Substitutions in a nanobody against a VOC family protein

The target is a VOC family protein from Bacteroidota.

Target sequence: MQTNSNKNNTTRFAPMLYLKNVADGIEFYKEAFNAKEIRRFSNDDGSVHVAEMTIENAMFHIHEEGSTTSKLSPATLGGTTTVLGIFVEDPDALMSKAIAAGATEISPMQDFDYGYRQGDIKDPFGHNWTFQKSI

Starting nanobody: QVQLQESGGGLVQPGGSLRLSCAASGSISSASFLGWYRQPPGKQREWVATIFRSGYITYADSVKGRFAISRDNAKNTVYLQMNDLKPEDTAVYYCNAWQGGRSSWGQGTQVTVSS

Co-folded model of the target and the binder:
């Protein structure tokens, strides 16, 4: 009865980042984070409503801000409550590129005794990121 | 590929002002975003300000409230208005443009803040 329901199941996170302008986000993350745009969904006026992005194989979404508190950008809200930790092949190179493109260094790339190499940045839209790898 | 050239640097007293210009040989409207950077003596180049295609602007904390980036697409020029200059603002200032996974840089203009 249940044999055809035994498919591989892959659980993934895909965080939703709210921005004042999604088109600016697409351009920044492509240039600065080596992100790829998978697809976009536009409003009738041609502005971008939401985009699906990947960094390496990690998916995230960037979305125009809404009217409720849970859907405000960091620029409008005055901060954020999350840090987006991403494990990447070369966090040193990616962090350097992000800073060169306009991200702000929050903590330098360094090794920690709990087994990660980590560096922290704030992107120009106010989202916080940790670039990291296991060591 | 756009060619960029900075101008407007010079010697200025603490508390003074300068306006930097960055002339482009091609259209700056095609850039994903445009920025100003600086390299203080003996230090690595550091980010100063970015202006996005939408007109959204962001600044490094050290210059926020004192510096203003702008652009004039018709003149293919990016500007950096620098007010209330301090000795720690002494650096070579570079503009850049980001497009298609590449950045284009100018040759730089020296700003020296000294009494």

All structures and binding outcomes here come from computational prediction, and none is measured.

F33L, in the nanobody's CDR1, is expected to weaken binding greatly relative to the starting design, which remains the incumbent. Binder Phe33 rests against target Phe28, Glu31 and Ala101, all in helices, while the leucine variant has no reliably predicted binding position. Leucine is still hydrophobic, so the loss suggests that the breadth and flatness of the ring matter here.

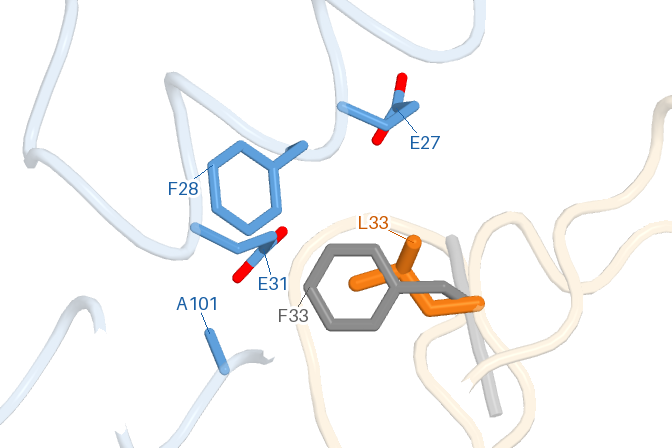
F33L is shown with the old side chain in gray, the new one in orange, and target Glu27, Phe28, Glu31 and Ala101 in blue. The close-ups each come from a single predicted structure, whose polar contacts are dashed; the text goes by what most predictions agree on, which may be fewer bonds.

Our model estimates that S32T, one position earlier in CDR1, sharply diminishes binding. Binder Ser32 lies against target Glu27 and hydrogen-bonds to target Glu31. With threonine, the placement of the nanobody becomes uncertain. The hydroxyl survives this substitution, so the added methyl group may crowd the target helix or disturb the binder loop.

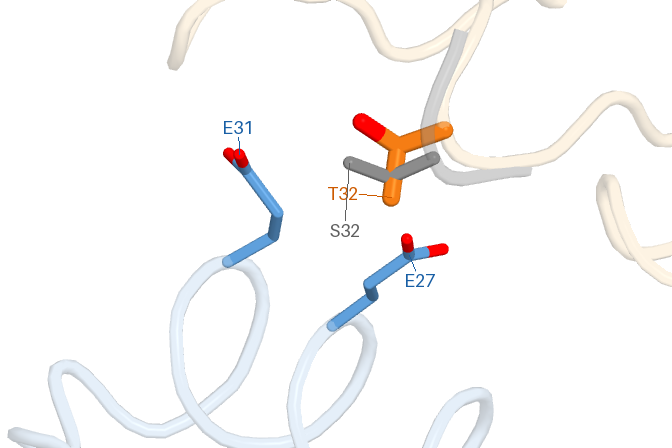
S32T is shown beside target Glu27 and Glu31.

Between the incumbent and the S32Q variant, the better predicted binder is the incumbent, by a wide margin. Glutamine could in principle donate a hydrogen bond to target Glu31 as serine does, but no dependable complex emerges. A branched side chain and a long one both fare badly, which points to limited room.

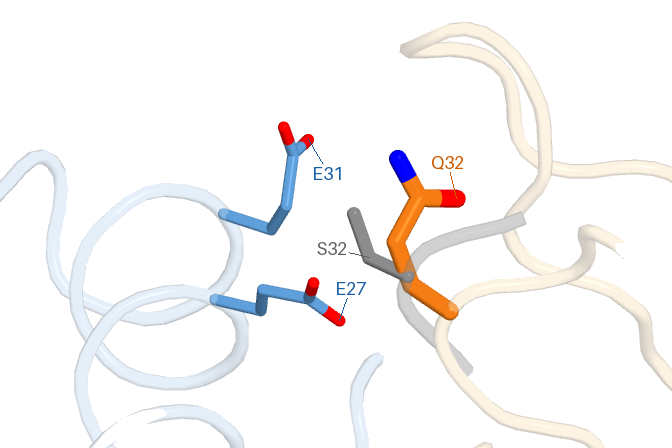
S32Q is shown with target Glu27 and Glu31.

Y56Q, in CDR2, is expected to improve binding, and this variant becomes the incumbent. Binder Tyr56 leans on Phe125 in a target loop. Gln56 keeps that contact and adds a hydrogen bond to target Asp24. The gain plausibly comes from a flexible side chain whose amide can reach the acidic group while staying against the aromatic ring.

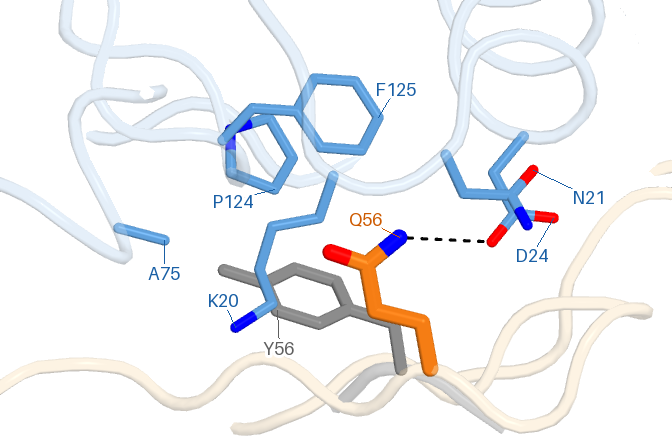
Y56Q is shown among target residues including Lys20, Asn21, Asp24, Pro124 and Phe125.

By our model's estimate, F33A greatly diminishes binding compared with the new incumbent. Alanine removes the ring that spans target Phe28, Glu31 and Ala101, and the nanobody can no longer be placed with confidence. A lone methyl group probably leaves much of that patch uncovered.

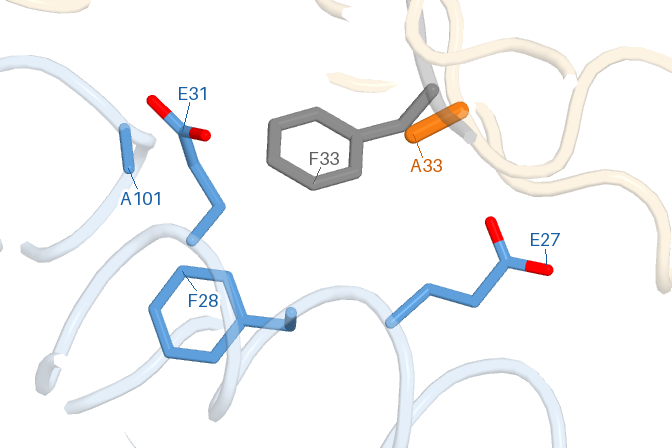
F33A is shown facing target Glu27, Phe28, Glu31 and Ala101.

Of the incumbent and the F33Y variant, the incumbent is predicted to bind better. The setback is milder than with leucine or alanine, consistent with some value in keeping a ring against target Phe28 and Ala101. The added hydroxyl may be awkward to accommodate, although the variant's complex is too uncertain to show how.

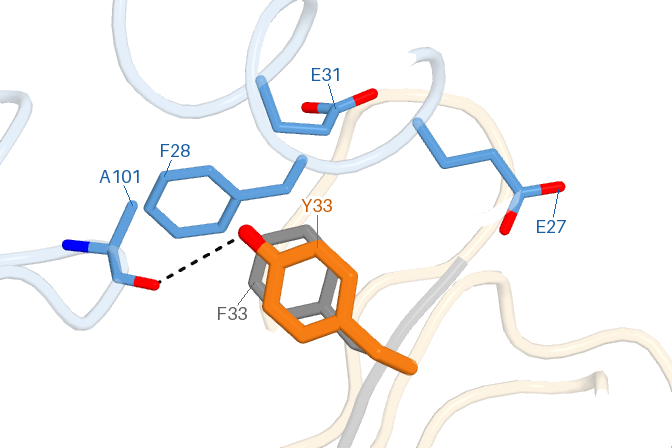
F33Y is shown near target Glu27, Phe28, Glu31 and Ala101.

F52T, in CDR2, is expected to weaken binding severely. Binder Phe52 contacts Asp24 and Phe28 on a target helix along with Pro124 and Phe125 in a target loop. The threonine variant yields no trustworthy arrangement. Its short, partly polar side chain is presumably unable to bridge this largely hydrophobic surface.

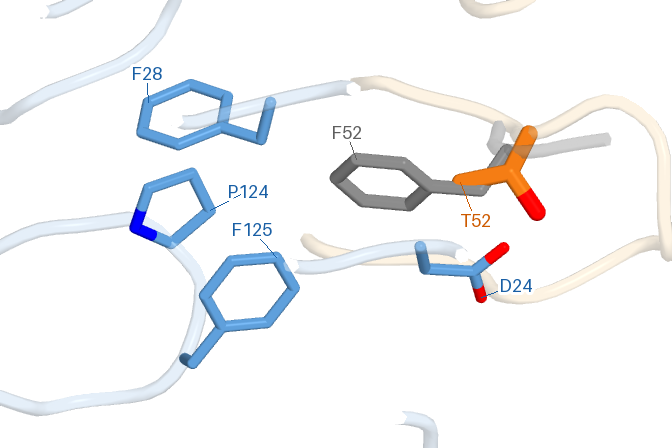
The F52T variant is laid onto the incumbent's pose, with target Asp24, Phe28, Pro124 and Phe125.

Our model estimates a large loss of binding for F33T. The contacts of binder Phe33 with target Phe28, Glu31 and Ala101 again give way to an unreliable complex. Threonine is small and branches near the backbone, so it likely shares the inability of alanine and leucine to reproduce a flat aromatic face.

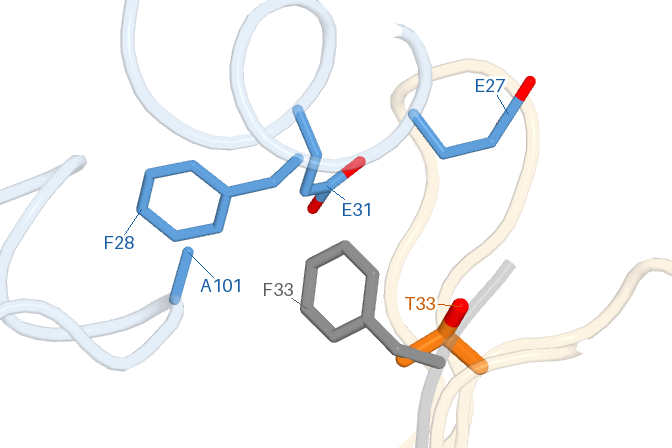
F33T is shown alongside target Glu27, Phe28, Glu31 and Ala101.

Comparing the incumbent with the CDR2 variant S54T, the stronger modelled binder is the incumbent. Binder Ser54 hydrogen-bonds to target Asp24 through both its backbone and its side chain. Thr54 retains the side-chain bond and presses against target Asn21 and Asp24, but loses the backbone bond. The extra methyl may shift the loop, and the new packing apparently does not compensate.

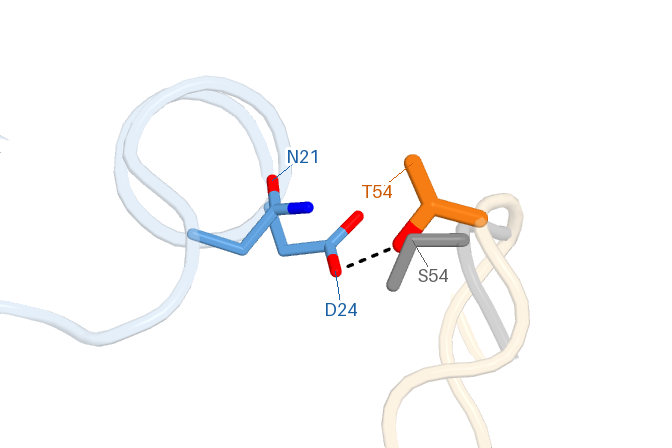
S54T is shown with target Asn21 and Asp24.

S54N is expected to weaken binding greatly. In place of the serine's close hydrogen bonding to target Asp24, there is no well-defined complex to inspect. Asparagine carries its polar group farther from the backbone. Taken with threonine, this suggests that the position needs serine's compactness as well as its polarity.

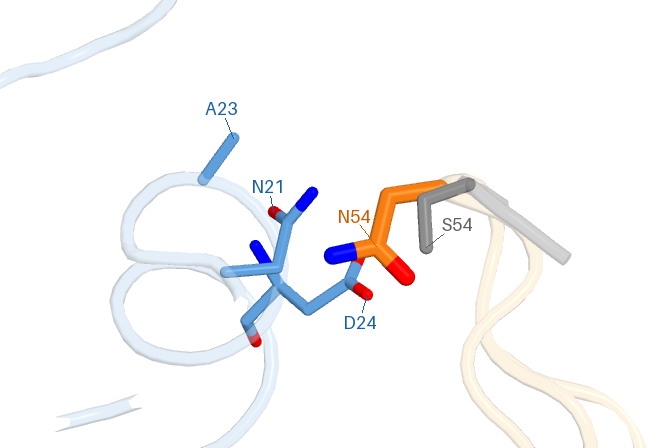
The S54N variant is superimposed on the incumbent's pose, beside target Asn21, Ala23 and Asp24.

Our model estimates that T50F, in CDR2, strongly diminishes binding. Binder Thr50 only grazes target Ala101, so a larger hydrophobic group could conceivably add packing. Instead, the variant has no convincing position on the target. The ring may need more space than the threonine leaves free.

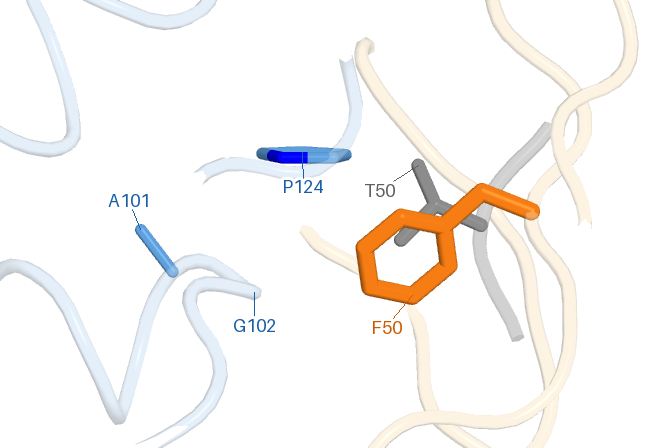
T50F is shown near target Ala101, Gly102 and Pro124.

Of the incumbent and the CDR3 variant Q99I, the better predicted binder is the variant, so Q99I is carried forward with Y56Q. Binder Gln99 just brushes target Glu31, and Ile99 makes no persistent contact with the target. Elsewhere, binder Ser32 loses its hydrogen bond to target Glu31, and binder Trp98 loses its contact with target Ala100. These changes do not explain the gain.

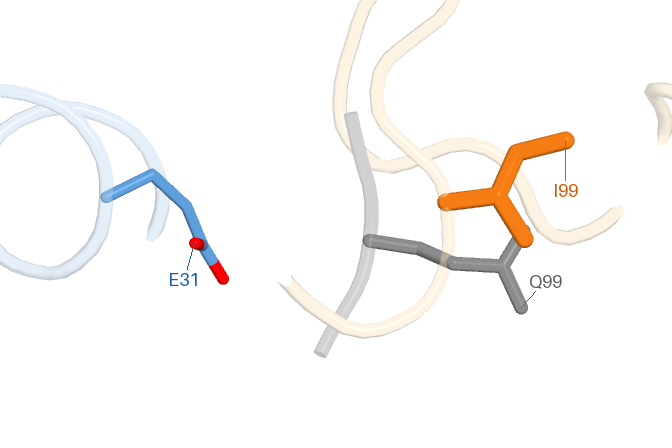
Q99I is shown with target Glu31.

G101Y, also in CDR3, is expected to weaken binding substantially relative to the Y56Q/Q99I incumbent. Binder Gly101 has only a glancing contact with target Glu31 at this stage. Tyr101 lies against target Lys30 and Glu31 and hydrogen-bonds to the lysine, while binder Ser32 regains its bond to target Glu31. The added contacts cannot account for the loss. One possibility is that the loop depends on the backbone freedom of glycine.

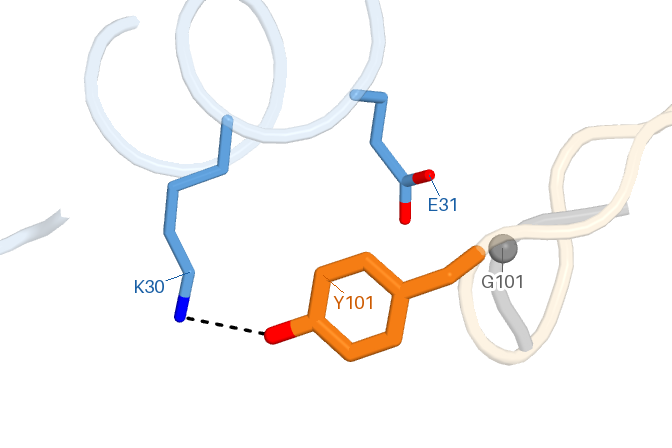
G101Y is shown beside target Lys30 and Glu31.

The model estimates a steep drop in binding for F52Y. Tyrosine keeps the ring that sits among target Asp24, Phe28, Pro124 and Phe125, yet the complex is no longer predicted reliably. Its hydroxyl may clash or become buried without a partner, which would make fit as important as aromatic character.

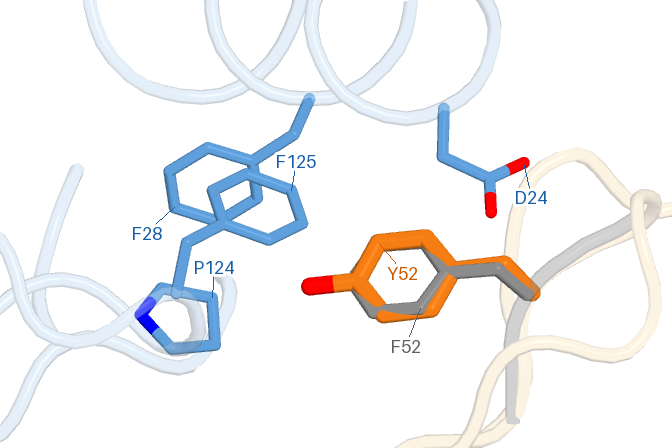
The F52Y variant is overlaid on the incumbent's pose, with target Asp24, Phe28, Pro124 and Phe125.

Between the incumbent and the CDR2 variant I57L, the variant is predicted to bind far better, and it becomes the incumbent. Neither Ile57 nor Leu57 of the binder stays in contact with the target, so the contacts offer no explanation. Leucine branches farther from the backbone than isoleucine, which might help position the neighbouring binder residues Gln56 and Thr58.

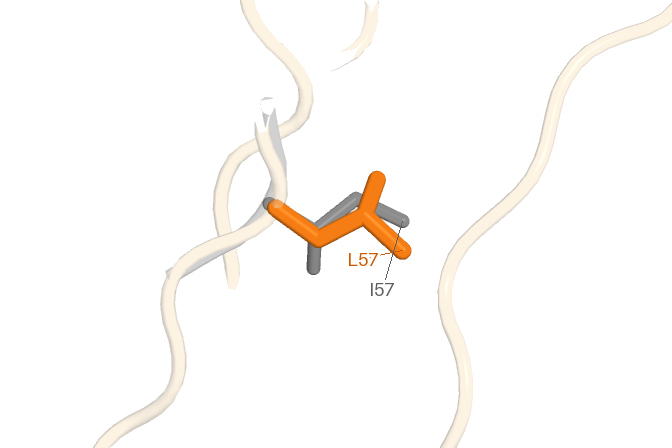
I57L is shown with no target residue close enough to be drawn.

F52L is expected to weaken binding greatly against this incumbent. Once the ring that meets target Asp24, Phe28, Pro124 and Phe125 is replaced, the nanobody's placement is again doubtful. As at binder position 33, a hydrophobic side chain of a different shape seems insufficient.

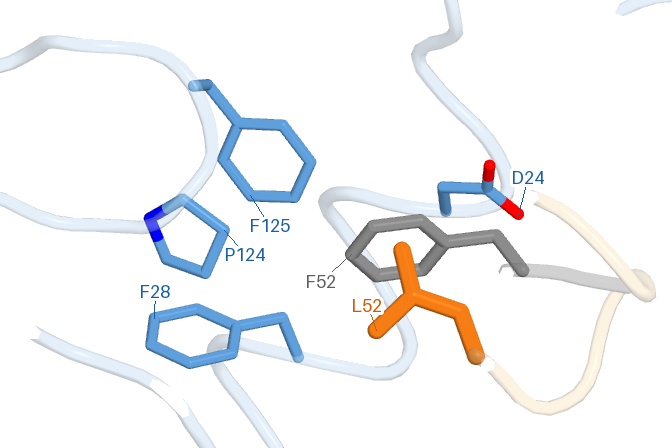
F52L is shown among target Asp24, Phe28, Pro124 and Phe125.

Our model estimates that F52K sharply diminishes binding, and the incumbent stands. Lysine could in principle pair with target Asp24, but no credible complex is predicted. Giving up the ring and bringing a charge beside target Phe28, Pro124 and Phe125 probably costs more than such a pairing could return.

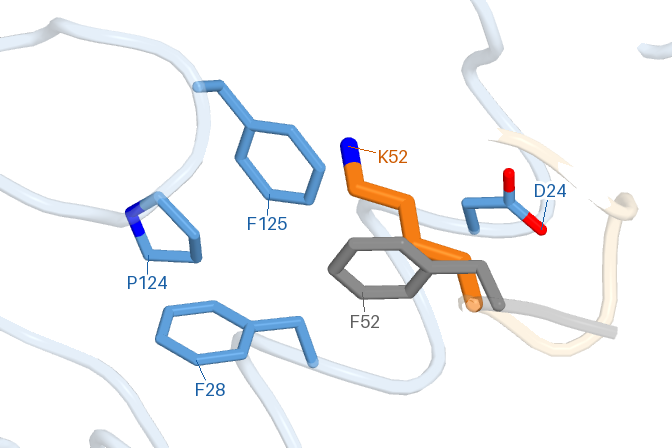
The F52K variant is laid onto the incumbent's pose, near target Asp24, Phe28, Pro124 and Phe125.

The best design overall is Y56Q/Q99I/I57L, which has a confidently modelled interface and is predicted to bind far better than the starting nanobody.

Final sequence: QVQLQESGGGLVQPGGSLRLSCAASGSISSASFLGWYRQPPGKQREWVATIFRSGQLTYADSVKGRFAISRDNAKNTVYLQMNDLKPEDTAVYYCNAWIGGRSSWGQGTQVTVSS

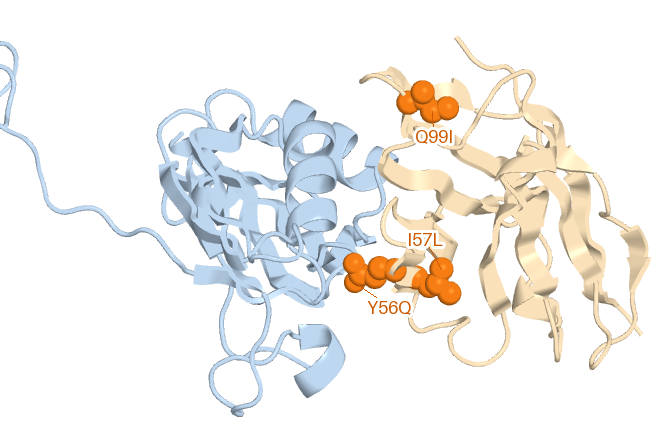
The whole final complex is shown with the target in pale blue, the binder in pale orange and the Y56Q/Q99I/I57L side chains as orange spheres.

For this target, the predictions favor an interface built around phenylalanine at binder positions 33 and 52. Both rings meet target Phe28, with binder Phe33 extending to target Glu31 and Ala101, and binder Phe52 to target Asp24, Pro124 and Phe125. Every replacement tried at either position lowers predicted binding, even tyrosine.

Along the target's acidic helix, the predictions favor polar groups of suitable reach: small serines at binder positions 32 and 54, facing target Glu27 and Asp24 respectively, and glutamine at binder position 56, linking target Asp24 and Phe125. Binder Arg53 adds a salt bridge to target Glu27. Farther across the final interface, binder Tyr37 hydrogen-bonds to the target backbone at Ala100 and Gly102, and binder Asp61 pairs with target Lys122. Binder Trp47 and Thr58 meet target Pro124, and binder Trp98 rests on target Glu31 and Ala101. These residues, like Arg53, are never varied, so their importance is inferred from contacts alone.

Just outside the contact surface, the predictions favor leucine at binder position 57 and isoleucine at 99, presumably for indirect reasons. They argue against replacing either central phenylalanine, enlarging either serine, or putting a bulky aromatic residue at binder position 50 or 101, even where it adds contacts.